# Reading a minibinder interface with FliT

The starting design is a 65-residue minibinder with two helices joined by a loop. It lies along the largely helical surface of its target, the flagellar protein FliT from Candidatus Caldatribacterium.

Target sequence: MGREPLELLEELLKVTLEMHGEVLAGSLDRLPEYLTARQHLIDALGPLLQELGDADRSQALALLREIVEKDEEVRHWVEELLKRELTSLKEGQRTVQAMRAFRENLGGSASSRFIESEG

Starting binder sequence: MSRAEKLRKELIELAKNSNNDKAWLAALAGIIEILMELEEFNEQIPKQIEIFKKLDKKKKGGKKK

Modelled complex:
Amino acid sequence: MGREPLELLEELLKVTLEMHGEVLAGSLDRLPEYLTARQHLIDALGPLLQELGDADRSQALALLREIVEKDEEVRHWVEELLKRELTSLKEGQRTVQAMRAFRENLGGSASSRFIESEG
Amino acid sequence: MSRAEKLRKELIELAKNSNNDKAWLAALAGIIEILMELEEFNEQIPKQIEIFKKLDKKKKGGKKK
């Protein structure tokens, strides 16, 4: 309470830019910290944006647009990482299934010791 | 359905196989929750931008006060 909306938007942009730089450099270690800081700012901003005067609205729009642009870049990077990890999980499951089918076709004597360990 | 929700469904389906490292799945689930927060933010802020654009258009001819 007491902080002006433009000051909160400028701080939100600052946190977003820091998050963006670290994520694009490949570091996700501090994402929870950034998101916590952003959530506090978003919560404070929600009621205050409706109170902006005409003179400040143009600057708020510019800040909001940059925040969204950087946020979308972070989100895209995270989405692509998750897609790659999920694909890797699917490929591993296919490999196990293919090994079972291959073993069944061969009569399985050499592979039977291995298949017990996999369940 | 949002992009994050689609990824969450994929993770849940993969977790049913139980052959995967539970710590890795938990880390991915945590990152998916982060992505959902990013998507929620992107839904709220553009709405506010549209409100501001409509207010500016109504005042374009007046520029008053």

The binder's first helix rests against the target between E79 and Q93. Its longer second helix runs from target L89, past V78 and L64, to D54, making mostly hydrophobic contacts.

All structures and binding outcomes here come from computation, not experiment. Each round mutates the working design, the best binder so far, and is judged against it.

## Round 1: L28D + I49F

Binder L28 lies against target E85, and binder I49 against target L61 and L64. What happens with an acid at the first position and an aromatic ring at the second?

Result: The pair is predicted to impair binding and is dropped. The variant has no reliable pose. Aspartate may repel E85, or phenylalanine may crowd the leucines, but their effects cannot be separated.

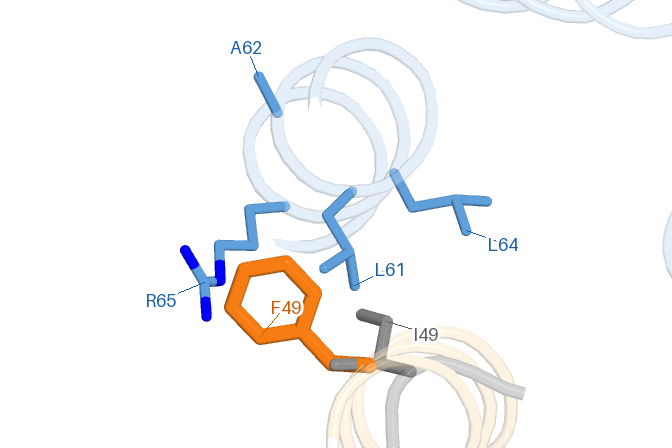
I49F, overlaid on the earlier pose near target L61, L64 and R65; close-ups show old side chains in gray, new ones in orange and target residues in blue. Only one of the repeated predictions is pictured each time, with dashes for its possible hydrogen bonds; the text goes by what most predictions agree on, which may be fewer bonds.

## Round 2: Q48S + K53G

Binder Q48 touches target L49, while binder K53 sits near the like charge of target R65. How does the design respond to shortening both?

Result: Predicted affinity falls, and neither mutation is kept. The binder cannot be placed with confidence. Any relief of repulsion may be outweighed by lost packing or by glycine loosening the helix.

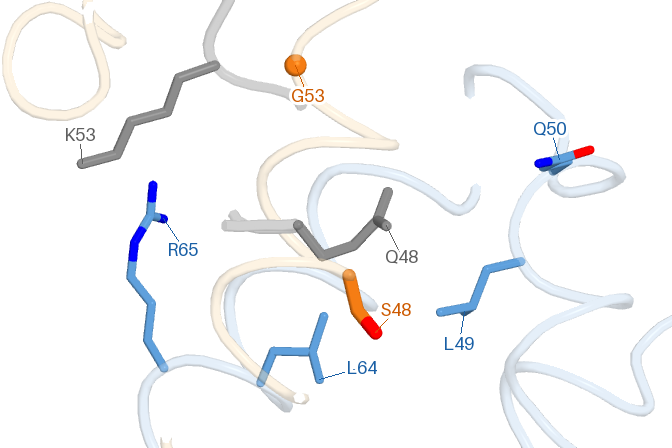
Q48S + K53G, with target L49, Q50, L64 and R65.

## Round 3: L14V

Binder L14, in the first helix, contacts target L86, L89 and K90. Does a smaller hydrophobic side chain make a difference?

Result: The mutation is predicted to be harmless but no better, so leucine stays. Valine loses L86, keeps L89 and K90, and makes a backbone hydrogen bond to target Q93. The remaining contacts appear sufficient.

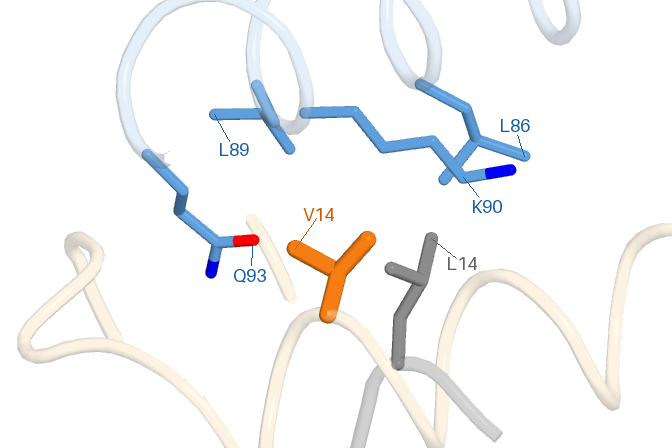
L14V, with target L86, L89, K90 and Q93.

## Round 4: L11I + I34R

Binder L11 meets target L86, and binder I34 meets target L31. What follows from reshaping one side chain and giving the other a charge?

Result: The combination is expected to reduce affinity and is set aside. No dependable pose emerges. Arginine plausibly suits a leucine neighbor poorly, although isoleucine's different branching could also contribute.

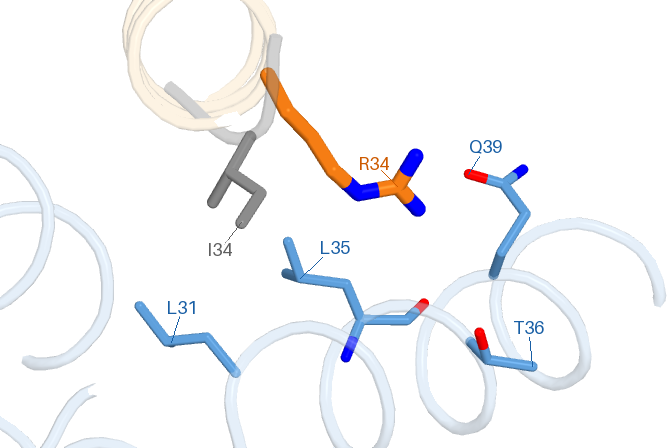
I34R, overlaid on the earlier pose near target L31, L35, T36 and Q39.

## Round 5: I31W

Binder I31, in the second helix, touches target L28 and L82. What does a much larger side chain do here?

Result: Predicted affinity is about the same, and isoleucine remains. Tryptophan meets the same leucines, while contacts elsewhere with target L12, L64 and L86 disappear. The site seems to accept bulk without rewarding it.

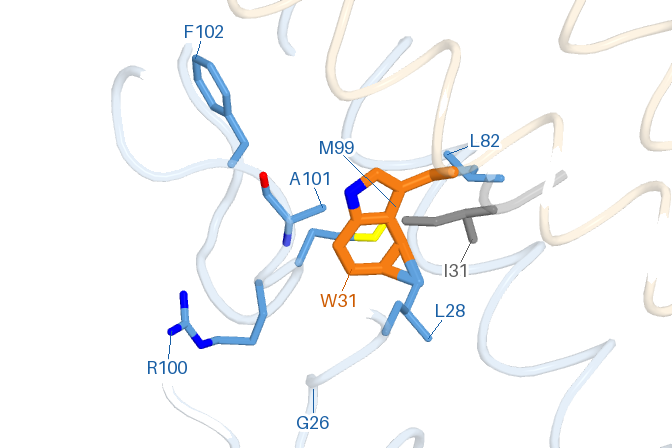
I31W, with target residues including L28, L82, M99 and F102.

## Round 6: L38Y

Binder L38 nestles among target M19, L35, V74 and R75. How does tyrosine fare in this mostly hydrophobic patch?

Result: This mutation is predicted to be harmful, so leucine is retained. The modelled placement becomes uncertain. The rigid ring and its hydroxyl probably fit poorly in the space leucine fills.

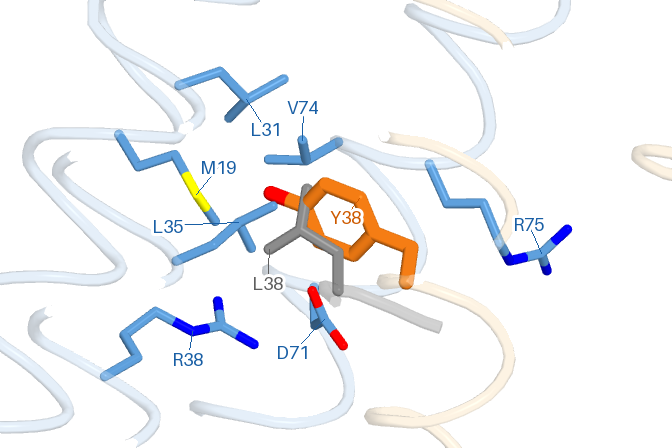
L38Y, with target residues including M19, L35, V74 and R75.

## Round 7: K59N

Late in the second helix, binder K59 forms a salt bridge with target D54 but also lies near positively charged target R57. What if it becomes neutral?

Result: Predicted binding is essentially unchanged, and lysine stays. Asparagine hydrogen-bonds to D54. Giving up both an attraction and a repulsion may be an even trade.

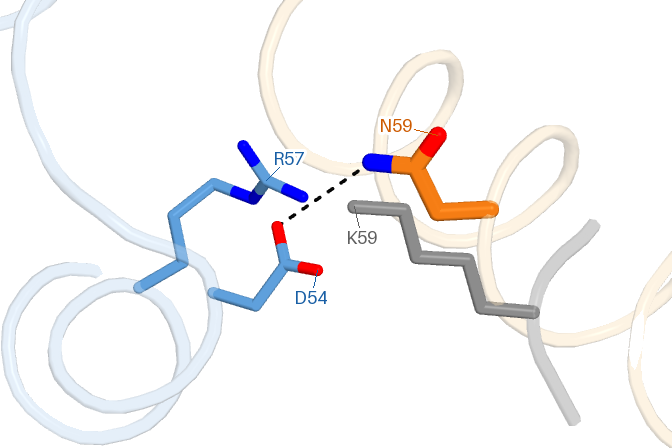
K59N, with target D54 and R57.

## Round 8: N42E

Binder N42, midway along the second helix, only grazes target V68, D71, E72 and R75. How does an acid behave among these mixed charges?

Result: N42E is predicted to improve binding and enters the working design. Glutamate settles against D71, E72 and R75, forming a salt bridge with the arginine. That pairing and the closer fit apparently outweigh repulsion from the neighboring acids.

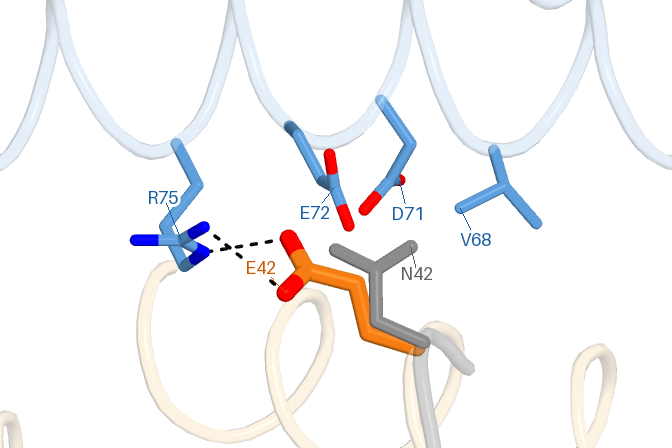
N42E, with target V68, D71, E72 and R75.

## Round 9: L7F

In the first helix, binder L7 leans on target L82 and L86. What changes when it becomes phenylalanine?

Result: Predicted affinity rises sharply, and L7F is carried forward. The ring keeps both leucine contacts and also reaches target E79 and K83. It likely covers more of this helix face, including the nonpolar stems of those charged side chains.

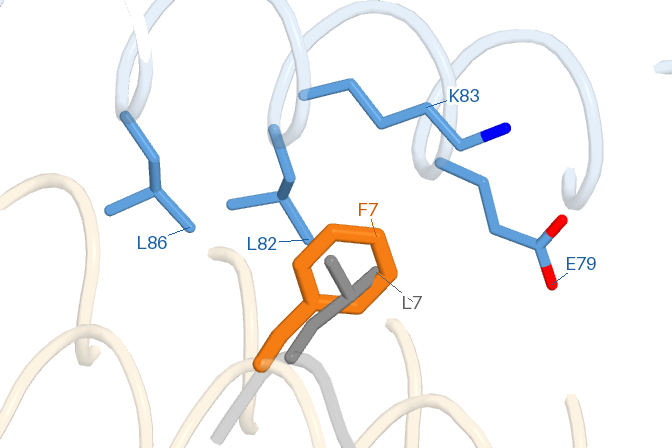
L7F, with target E79, L82, K83 and L86.

## Round 10: W24Y + I34M

Binder W24 now hydrogen-bonds to target E85 and also touches target S88 and L89. Binder I34 contacts target L31. What comes of a smaller aromatic paired with a longer, flexible side chain?

Result: Together they are expected to enhance affinity, and both join the working design. Tyrosine keeps the E85 hydrogen bond and the L89 contact but loses S88. Methionine spreads across target L31, P32 and L35. Broader hydrophobic coverage may explain the gain, though neither mutation is tested alone.

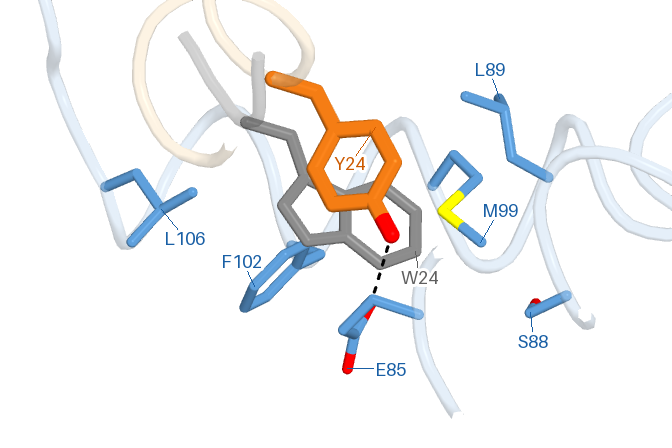
W24Y, with target residues including E85, S88 and L89.

## Round 11: F41Q + F52L

Binder F41 contacts target L12, R38, I42, I67 and D71. Binder F52 contacts target L49, L52, R57, A60, L61 and L64. What happens when both rings go?

Result: The pair is predicted to be neutral, and the phenylalanines stay. Glutamine retains I42 and hydrogen-bonds to target R38, Q39 and the backbone of target L35. The new leucine loses target L52 and L64. Polar bonds may compensate for the reduced packing.

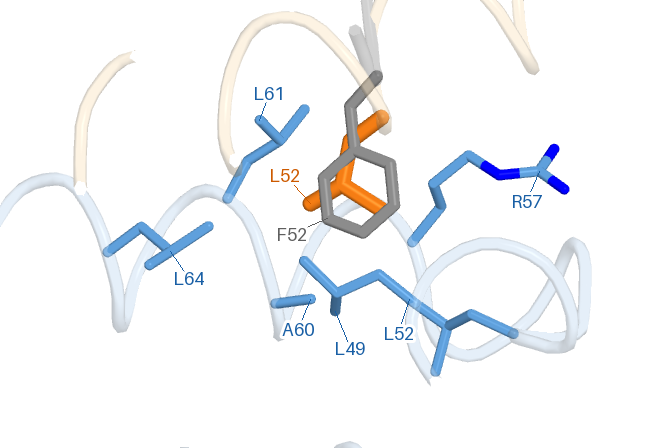
F52L, with target L49, L52, R57, A60, L61 and L64.

## Round 12: P46K

Binder P46 sits within the second helix and makes no lasting contact with the target. Does lysine change the picture?

Result: P46K is predicted to be helpful and is adopted. Lysine lies against target V68 and forms a salt bridge with target E72, while binder I49 gains contact with target R65. Besides pairing charges, the mutation may steady the helix by removing a proline.

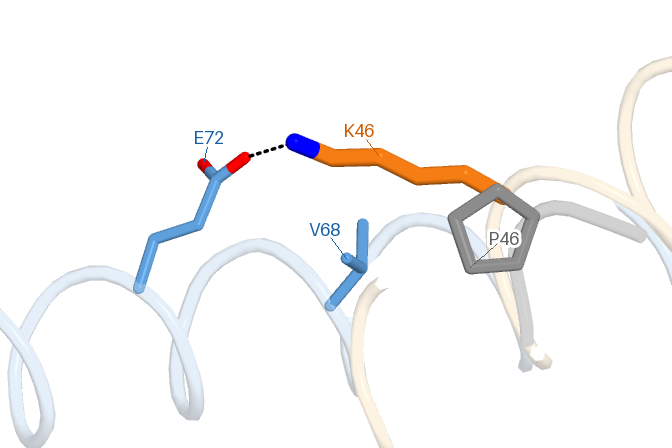
P46K, with target V68 and E72.

## Round 13: L14Y

In the current working design, binder L14 touches target L89 and K90, and its backbone hydrogen-bonds to target Q93. How does this position take a large aromatic?

Result: L14Y is expected to reduce affinity and is discarded. Tyrosine contacts L89 and Q93 but loses K90 and the backbone bond. Since valine was tolerated earlier, the site seems to prefer a compact aliphatic side chain.

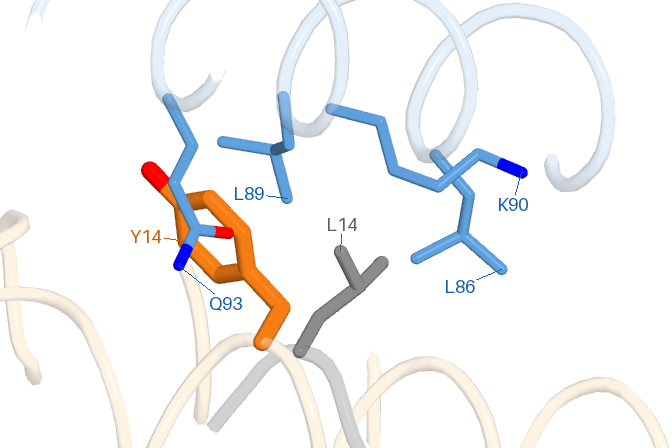
L14Y, with target L86, L89, K90 and Q93.

## Round 14: N19L + E37R

Binder N19, in the loop, just brushes target R100, and binder E37 rests on target L35. What is the effect of a hydrophobic loop residue combined with a charge reversal?

Result: Predicted affinity drops, so both are left behind. Leucine finds target V96, and arginine keeps L35 while hydrogen-bonding to target T36. These contacts do not explain the decline. Binder K46 now lies near target R75, a possible source of repulsion.

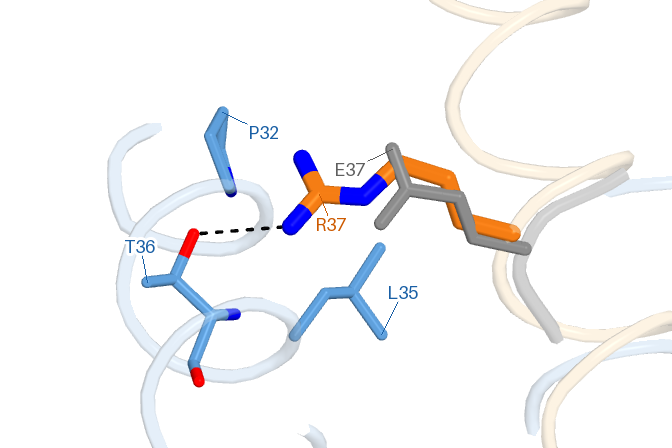
E37R, with target P32, L35 and T36.

## Round 15: K9A

Binder K9, in the first helix, has no consistent target partner. Does trimming it to alanine matter?

Result: The mutation is predicted to leave binding much as it was and is not adopted. Alanine has no steady partner either, suggesting that this position lies outside the interface.

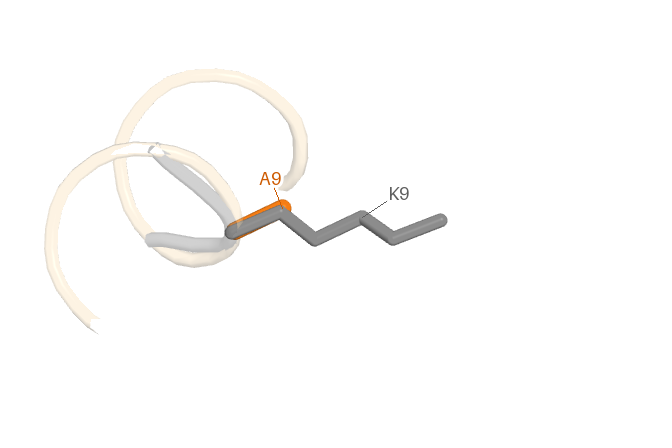
K9A, with no target residue near enough to be drawn.

## Round 16: N20H

Binder N20 touches target L89 from the loop. What does histidine's ring do there?

Result: Predicted affinity holds level, and asparagine stays. Histidine also touches L89, and nearby binder N17 gains a backbone hydrogen bond to target Q93. Either polar side chain seems adequate here.

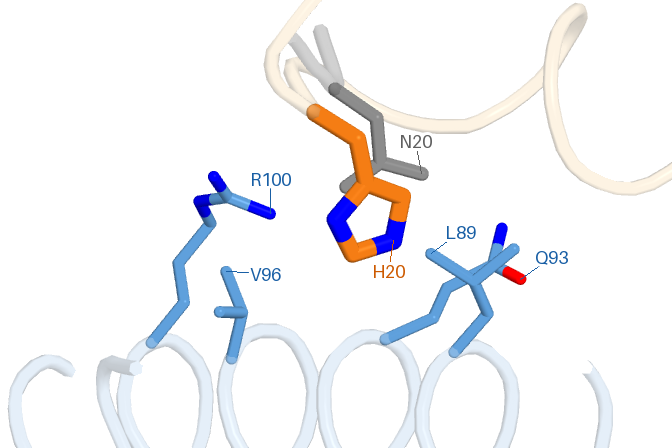
N20H, with target L89, Q93, V96 and R100.

## The final design

The best design overall is the working design from round 12, carrying L7F + W24Y + I34M + N42E + P46K. Its interface is modelled with confidence, and its predicted binding is far better than that of the starting design.

Final binder sequence: MSRAEKFRKELIELAKNSNNDKAYLAALAGIIEMLMELEEFEEQIKKQIEIFKKLDKKKKGGKKK

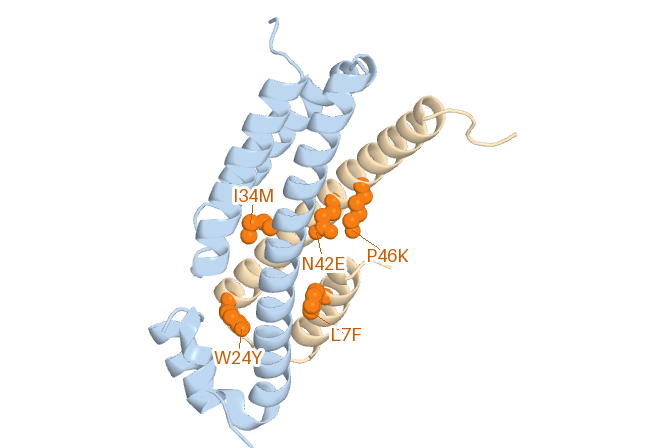
The whole final complex, with the target in pale blue, the binder in pale orange and side chains that differ from the start as orange spheres.

## What FliT wants from a binder

The predictions favor a long hydrophobic contact face with well-placed charges. On the binder's first helix, phenylalanine at position 7, covering target E79, L82, K83 and L86, gives the largest predicted gain. Position 14 suits leucine or valine beside target L89 and K90.

On the second helix, the predictions favor leucine at 38, facing target M19 and V74. Tyrosine at 24, bonded to target E85, and methionine at 34, across target L31, P32 and L35, are favored as a pair. Binder I31, L35, F41, I45, I49 and F52 extend the nonpolar face, although 31 tolerates tryptophan and the rings at 41 and 52 can be replaced together by glutamine and leucine.

Charges are favored where they reach a partner: glutamate at binder position 42 for target R75, and lysine in place of proline at 46 for target E72. The substitutions tried at binder positions 9, 20 and 59 make little predicted difference.

The predictions argue against tyrosine at binder positions 14 and 38. They also disfavor L28D + I49F, Q48S + K53G, L11I + I34R and N19L + E37R, though only as pairs, since none of those mutations is tested alone.